A glutamate sits just after a pair of phenylalanines on a loop of the target, a DUF3055 family protein from Bacillales, placing a negative charge beside a broad nonpolar surface. A nanobody was modelled against this loop and the neighbouring strands and helix. All structures and effects on binding described here were computed rather than measured.

Target sequence: MEKYIVLTNKDTFQTVLENEGLEPVETYHFYFFDKLKSKYTIAKVLDDSIKIQLFEEYEGKEYVNHIGVKFFETFGTIEAAREELNEIVKASGNSEDSQHSKLVKSEDVAV

Starting nanobody, the initial lead: QVQLVESGGGVVQPGRSLRLSCAASGFTISSARMGWYRQAPGKQRELVAYINGQLGTTRYADSVKGRFTISRDNSKNTMYLQMNSLKPEDTAVYYCARVGSNMIDAEYWGQGTQVTVSS

Computed backbone of the complex, before any changes:
């Protein structure tokens, strides 16, 4: 049973991608008005018991979390994960802003 | 422009119920990933309940399972949190949010509504 999740890296939210229980597979860069806003990495879950470290910033404070896989939408195929990623980026702004959005697959995983 | 407006907070006695509402504009809530979060004074925001409108999946924090229910009324573009059997530990500012790629990553936040559970 294959299990994939989508990991996010952006200015206020950084996920640590190096984790023995994760295998990064594909990375996408999201641009809004030609500015890089976020990176999304589809990763295969190798060990359901892992904790994923992430850093979050709001109101001038940084917070560190270690979260389990249950806090991610999980997908049985990489194709399903890609479809959800497309939906995630459509919903990132209002409907008019989608015309100025571009999702570009990176040649390098996790970069 | 995306807006989220919470309402329905208040002061209630332990064991009672409240229903929070989150009116959304600027996007269609039925296809969005949405969540309720809460923040007690001096603490980090925590996820309370989550719903993926497109997939139909829901998730709840362990501390609220069986007591809270997330739901939506798509005709009103509004999300709800039914909070039953309230405890003093549930006291917090409650926020609705549009969720990004995971249940911790929220992109747009409402202003918050205070819930106080005290005898």
């Amino acid at each position: 049973m294959e299990k994939y999740i989508v990991l996010t890296n952006k200015d206020t939210f950084q996920t640590v991608l190096e984790n023995e229980g994760l295998e990064p597979v594909e990375t996408y860069h999201f641009y809004f008005f030609d500015k890089l806003k976020s990176k999304y990495t589809i990763a295969k879950v190798l060990d359901d018991s892992i904790k994923i470290q992430l850093f979050e910033e709001y109101e001038g404070k940084e917070y560190v979390n270690h979260i389990g896989v249950k806090f991610f939408e999980t997908f049985g195929t990489i194709e399903a994960a890609r479809e959800e990623l497309n939906e995630i980026v459509k919903a990132s702004g209002n409907s008019e802003d989608s015309q100025h959005s571009k999702l570009v697959k990176s040649e390098d995983v996790a970069v | 422009q995306v807006q989220l407006v919470e309402s329905g907070g208040g002061v209630v006695q332990p064991g009672r119920s409240l229903r929070l509402s989150c009116a959304a504009s600027g996007f269609t809530i039925s296809s969005a990933r949405m969540g309720w979060y809460r923040q007690a004074p001096g603490k980090q925001r925590e996820l309370v309940a989550y719903i993926n409108g497109q997939l139909g999946t829901t998730r709840y924090a362990d501390s609220v399972k069986g007591r809270f229910t997330i739901s939506r009324d798509n005709s009103k573009n509004t999300m709800y949190l039914q909070m039953n059997s309230l405890k003093p530990e549930d006291t917090a500012v409650y926020y609705c949010a549009r969720v990004g790629s995971n249940m911790i990553d929220a992109e747009y936040w409402g202003q918050g509504t205070q819930v106080t559970v005290s005898s």

Numbering runs sequentially along each chain, not by an antibody scheme. The glutamate, target E73, faced the binder's CDR2, while CDR3 lay across target F13, F71 and F72. Each design was made from the current lead and compared with it.

There was reason to expect that R98Y made binding weaker. In CDR3, R98 had rested on target A91 and S92 and hydrogen-bonded to their backbone, which a rigid tyrosine may have struggled to reach. The design could not be placed reliably, so its contacts were unknown.

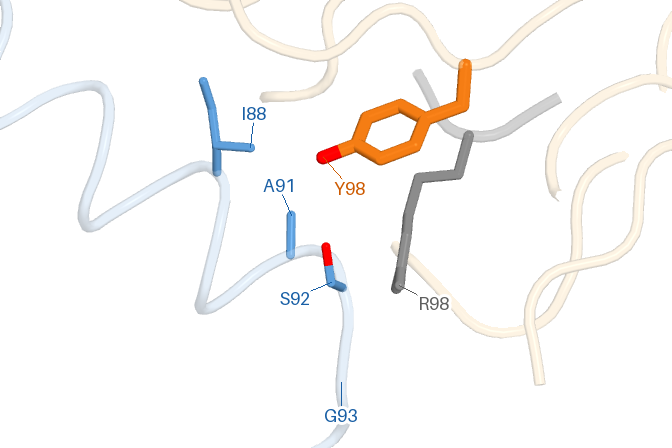
R98Y is shown near target A91 and S92, with the old side chain gray, the new one orange and target residues blue. Only one of the repeated predictions is pictured each time, with dashes for its possible hydrogen bonds; the description keeps to bonds found in a majority of the models.

R33H with R98L left the nanobody a weaker predicted binder. In CDR1, R33 had formed a salt bridge with target E84 and leaned on I88. A shorter, mostly neutral histidine would pair poorly with that glutamate, but the pose was uncertain and losing R98 could also have mattered.

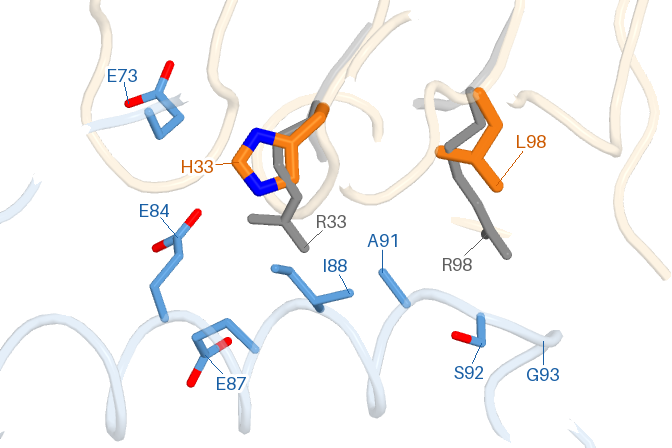
R33H and R98L are overlaid on the lead's pose near target E84, I88 and S92.

With N102I, the modelled binder appeared to hold the target less tightly. In CDR3, N102 had lain against target F72. No dependable pose emerged to explain the result, though isoleucine's branching next to the backbone may have suited the loop poorly.

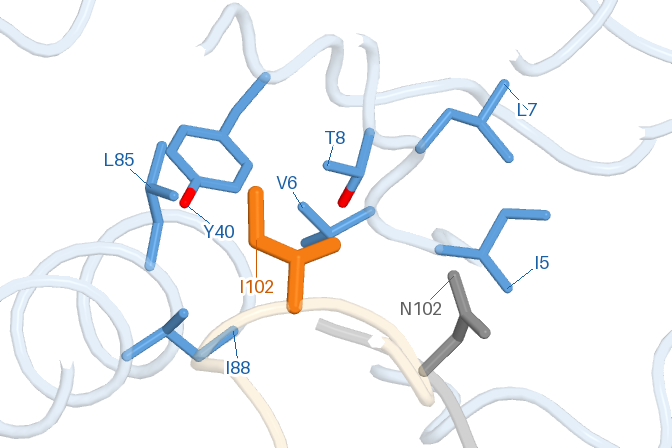
N102I is overlaid on the lead's pose near target V6, L7 and T8.

The next change was Y50S with M103F, and the predicted effect was a looser hold. CDR2's Y50 had hydrogen-bonded to target E73, and CDR3's M103 had met target F71 through both backbone and side chain. Serine may have been too short or phenylalanine too bulky; the new contacts were unresolved.

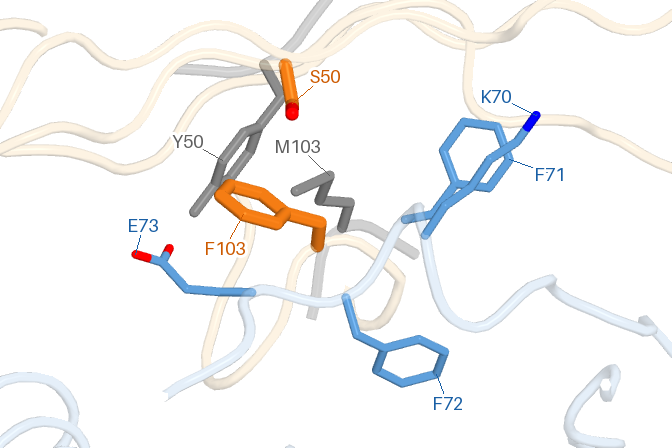
Y50S and M103F are shown with target F71, F72 and E73.

What R33N, L55I and S101N did to computed binding was weaken it. They removed the charge facing target E84, reshaped a CDR2 residue that only grazed the target, and enlarged a CDR3 residue lying against target V6 and Y40. The pose was doubtful, and no single replacement could be blamed.

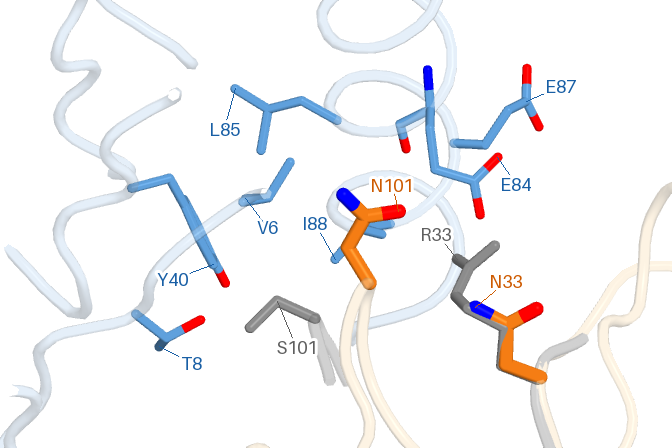
S101N and R33N are overlaid on the lead's pose near target V6, Y40 and E84.

Given S101A, the nanobody was predicted to bind far better. Serine had hydrogen-bonded to target T8; alanine gave that up but stayed against V6 and Y40. Binder D105 now bonded to T8 instead, and binder N102 to the backbone of V6. Burying a hydroxyl costs its interactions with water, so a methyl group probably suited this largely nonpolar spot better. This design became the current lead.

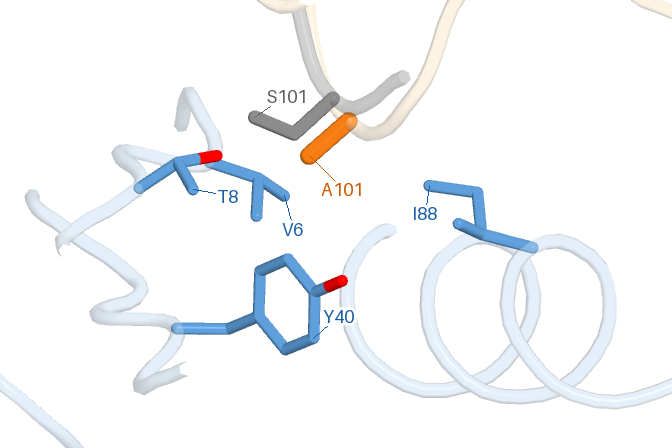
S101A is shown with target V6, T8 and Y40.

There was reason to expect that D105N made binding much weaker. In CDR3, D105 had formed a salt bridge with target K10 alongside its bond to T8. Asparagine kept the shape but removed the charge, a plausible cost in this setting, although no trustworthy pose showed it.

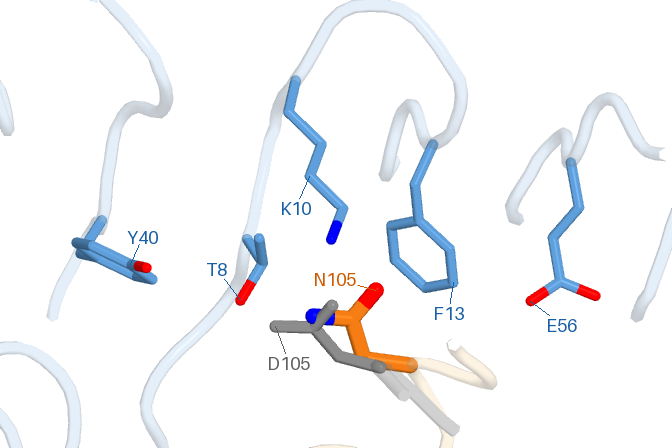
D105N is shown with target T8, K10 and F13.

T58I, V99A and D105N together left the nanobody a stronger predicted binder. N105 hydrogen-bonded to target K10 and stayed on F13, which binder N102 now touched too, while binder hydrogen bonds to the backbone of target V6 and S92 were lost. Neither position 58 in CDR2 nor 99 in CDR3 steadily touched the target, before or after. Since D105N alone had fared badly, one or both presumably helped indirectly, perhaps through loop shape. All three were carried forward.

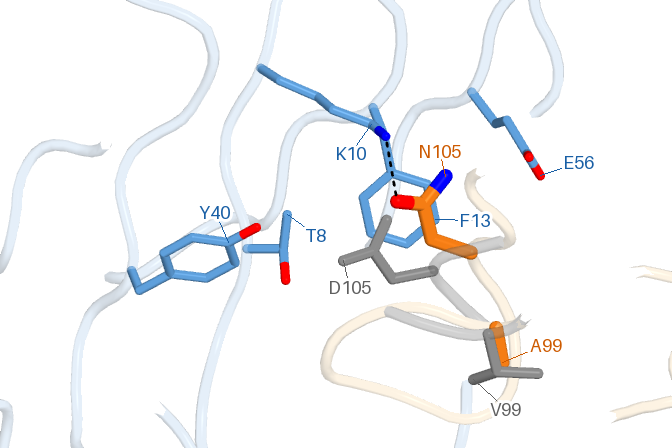
D105N and V99A are shown with target T8, K10 and F13.

With I29L, M103G and N105D, the modelled binder appeared to bind far less tightly and had no settled pose. CDR1's I29 had made no lasting contact, whereas M103 had covered target F71 and F72. Glycine would strip that packing and loosen the loop, and restoring a charge opposite target K10 did not rescue the combination.

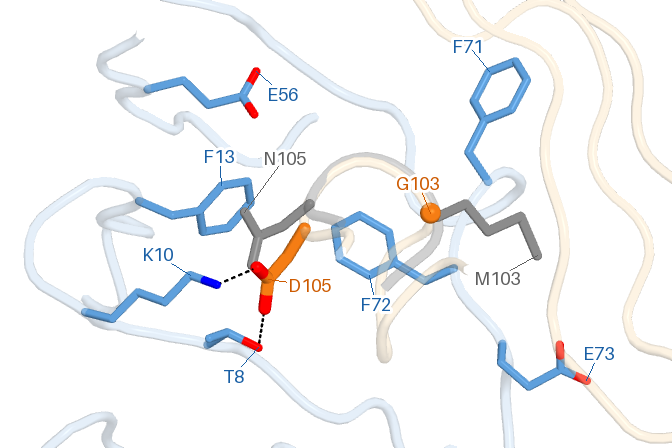
N105D and M103G are shown with target K10, F71 and F72.

The change to L55Y, R59W and N105L gave a much looser predicted hold. In CDR2, Y55 only brushed target E73, where leucine had packed, while W59 settled on target F71. L105 touched target T8 and F13 but could not hydrogen-bond to K10. Binder Y50 also lost its bond to E73, so new contacts apparently failed to repay those given up.

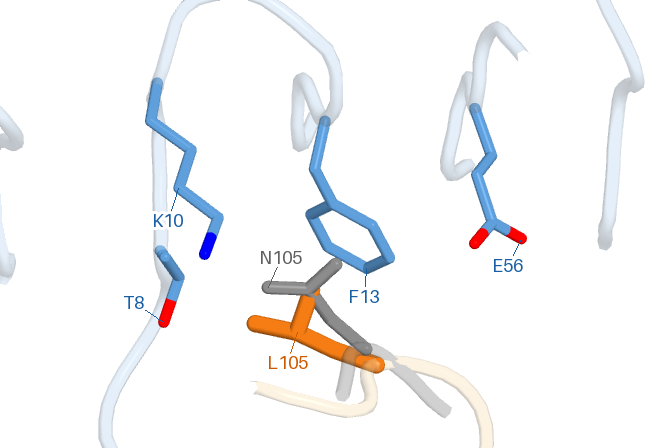
N105L is shown with target T8, K10 and F13.

What I104D did to predicted binding was weaken it greatly. In CDR3, I104 had nestled among target F13, L54 and I67. The design found no convincing pose, probably because a carboxylate is costly to bury among such nonpolar side chains.

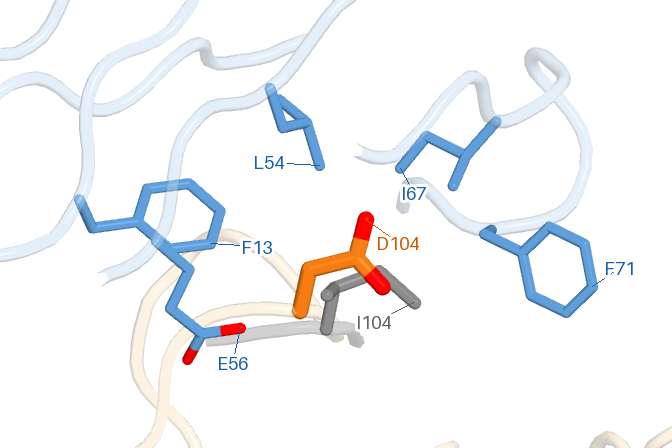
I104D is overlaid on the lead's pose near target F13, L54 and I67.

Given A32S and I104F, the nanobody was expected to bind worse. Position 32 in CDR1 made no steady contact either way. F104 kept isoleucine's partners and added target F71, but binder M103 lost its backbone bond to F71 and binder N102 left target F13. The larger ring may have crowded its neighbours.

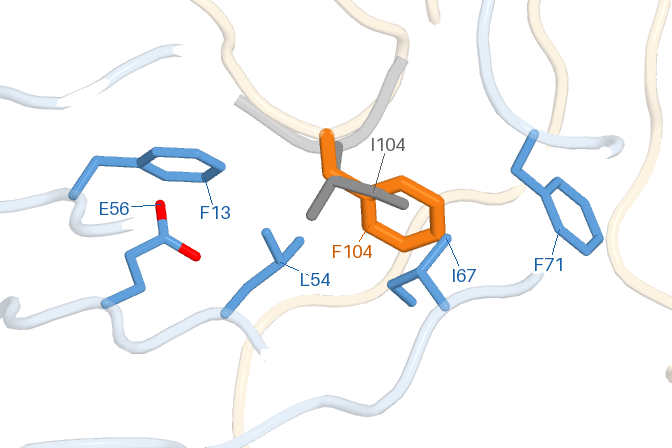
I104F is shown with target F13, L54, I67 and F71.

There was reason to expect that L55S, N102M and Y108T made binding stronger. Where N102 had touched target F13 and F72, M102 also reached L7, T8 and T15. A long, flexible side chain may fit here as the branched isoleucine had not. S55 traded packing on target E73 for a hydrogen bond, and CDR3's T108 lost tyrosine's contact with target G93. Binder M103 again lost its backbone bond, so that bond seemed dispensable. The credit could not be divided, and all three replacements entered the current lead.

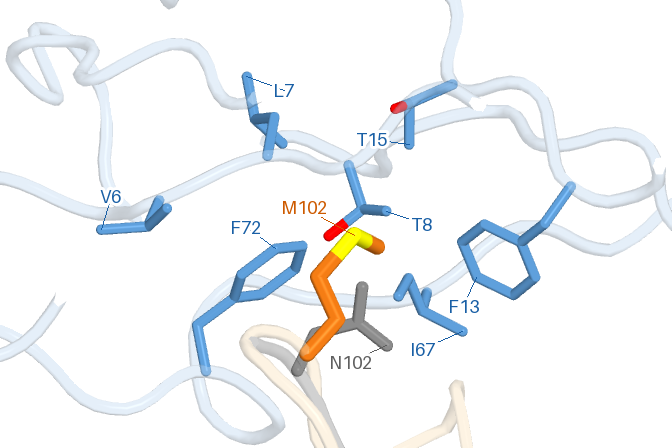
N102M is shown with target L7, T8, F13, T15 and F72.

With A101S, M102D and N105D, the binder appeared to bind far less tightly in the prediction. The new contacts were uncertain, but a hydroxyl had returned beside target V6, and a charge had replaced the methionine spanning target F13 and F72. Either could have outweighed any attraction between binder D105 and target K10.

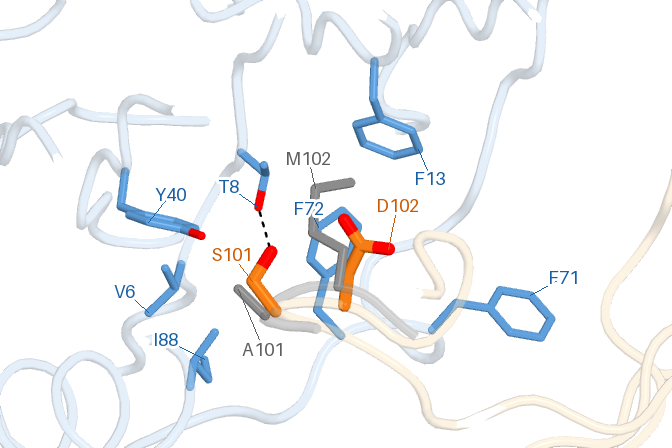
M102D and A101S are shown with target V6, F13, Y40 and F72.

When the change was Y50P, the computed hold became far looser, with no clear pose. Proline could supply neither the ring nor the hydroxyl that had engaged target E73, and it may also have distorted the backbone at the start of CDR2.

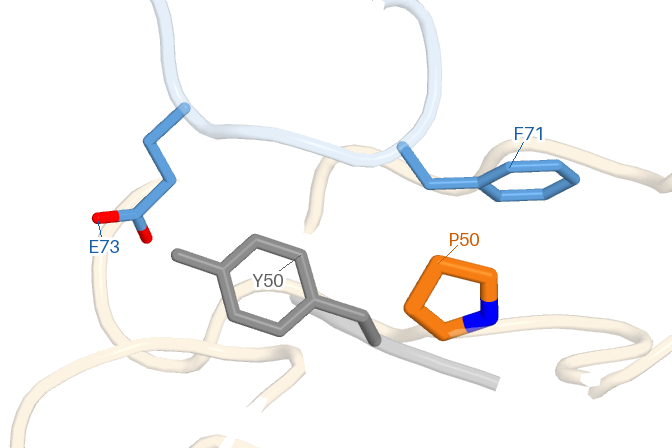
Y50P is shown with target F71 and E73.

What M102N and M103P did to modelled binding was weaken it sharply. The two methionines had together covered target F13, F71 and F72. Asparagine would shorten that reach and proline would constrain CDR3, though the resulting arrangement could not be established.

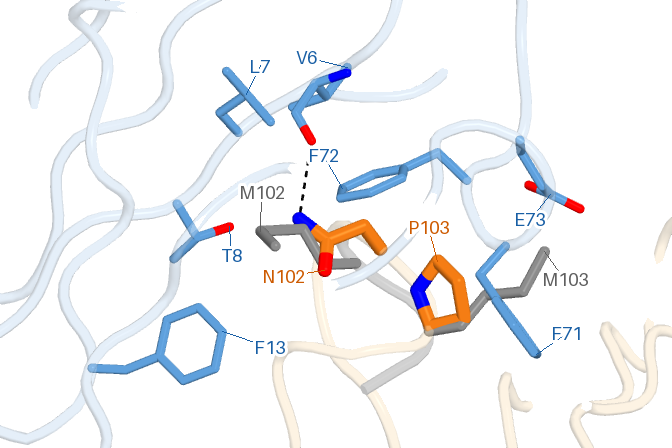
M102N and M103P are shown with target F13, F71 and F72.

Given R33V and R59Y, the nanobody was predicted to bind far worse. R33 had paired with target E84, while R59 had come to rest on target F71 and bond to the backbone of K70. No firm pose emerged, but valine could not keep the salt bridge, and tyrosine may have missed the backbone bond.

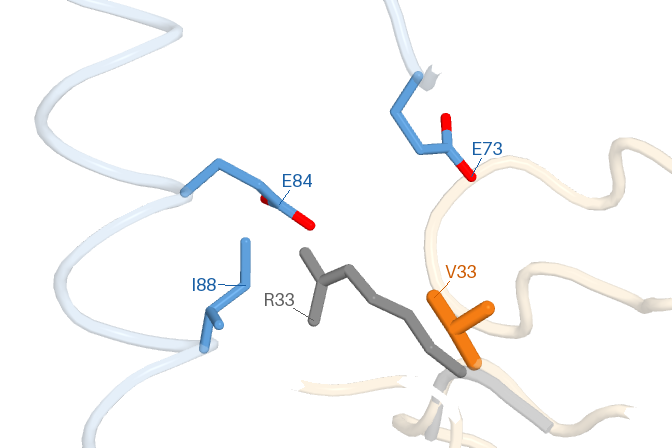
R33V is overlaid on the lead's pose near target E84 and I88.

There was reason to expect that R33T, T57Y and A101I made binding much weaker. Besides removing the charge opposite target E84, they added bulk where small residues had fitted: CDR2's T57 had hydrogen-bonded to target E73, and A101 had sat against target V6 and Y40. Crowding was plausible, but the pose was too uncertain to tell.

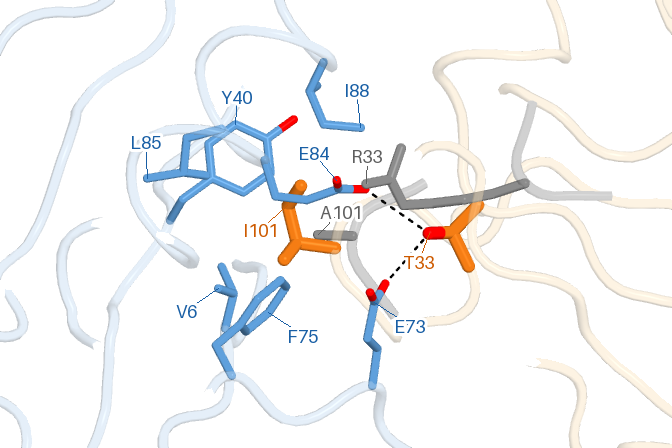
A101I and R33T are shown with target V6, Y40 and E84.

Q54K with S55L left the nanobody a stronger predicted binder. In CDR2, Q54 had scarcely reached target E87, whereas lysine formed a salt bridge with it. L55 gave up serine's hydrogen bond to lie against target E73 and F75. The added charge, the added packing or both may have helped, and both replacements were kept.

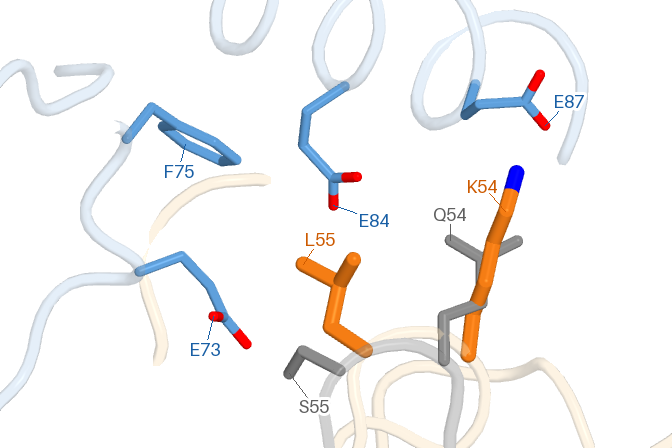
S55L and Q54K are shown with target E73, F75 and E87.

That design was the best overall, with a confidently modelled interface and far better predicted binding than the start. It carried Q54K, T58I, V99A, S101A, N102M, D105N and Y108T.

Final sequence: QVQLVESGGGVVQPGRSLRLSCAASGFTISSARMGWYRQAPGKQRELVAYINGKLGTIRYADSVKGRFTISRDNSKNTMYLQMNSLKPEDTAVYYCARAGAMMINAETWGQGTQVTVSS

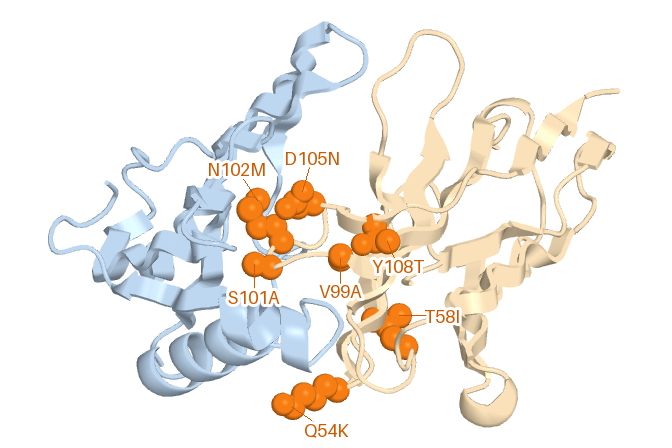
The final complex is shown with the target pale blue, the binder pale orange and side chains that differ from the start as orange spheres.

Against this target, the predictions favored a nonpolar CDR3 stretch with closely matched sizes. Binder A101, the only gain traced to a single replacement, fitted against target V6 and Y40. Flexible M102 and M103 covered the target's phenylalanines, and I104 met target F13 and I67. Binder position 105 served as a polar partner for target K10, with the choice of aspartate or asparagine depending on the surrounding sequence.

Around that core, the predictions favored hydrogen-bonding side chains at binder Y50, N52 and T57 for target E73, and positive charges at binder R33 and K54 for E84 and E87 on the target's helix. Framework contacts, including binder L47 on target F71 and binder D62 with target K70, were never varied. Designs fared worse when they replaced R33, Y50 or R98 (although R98 made no steady contact in the final model), added bulk at 101 or 104, put acids at 102 or 104, or placed glycine or proline at 103. Many of those replacements came in groups, so they were best read as patterns to avoid rather than individually proven costs.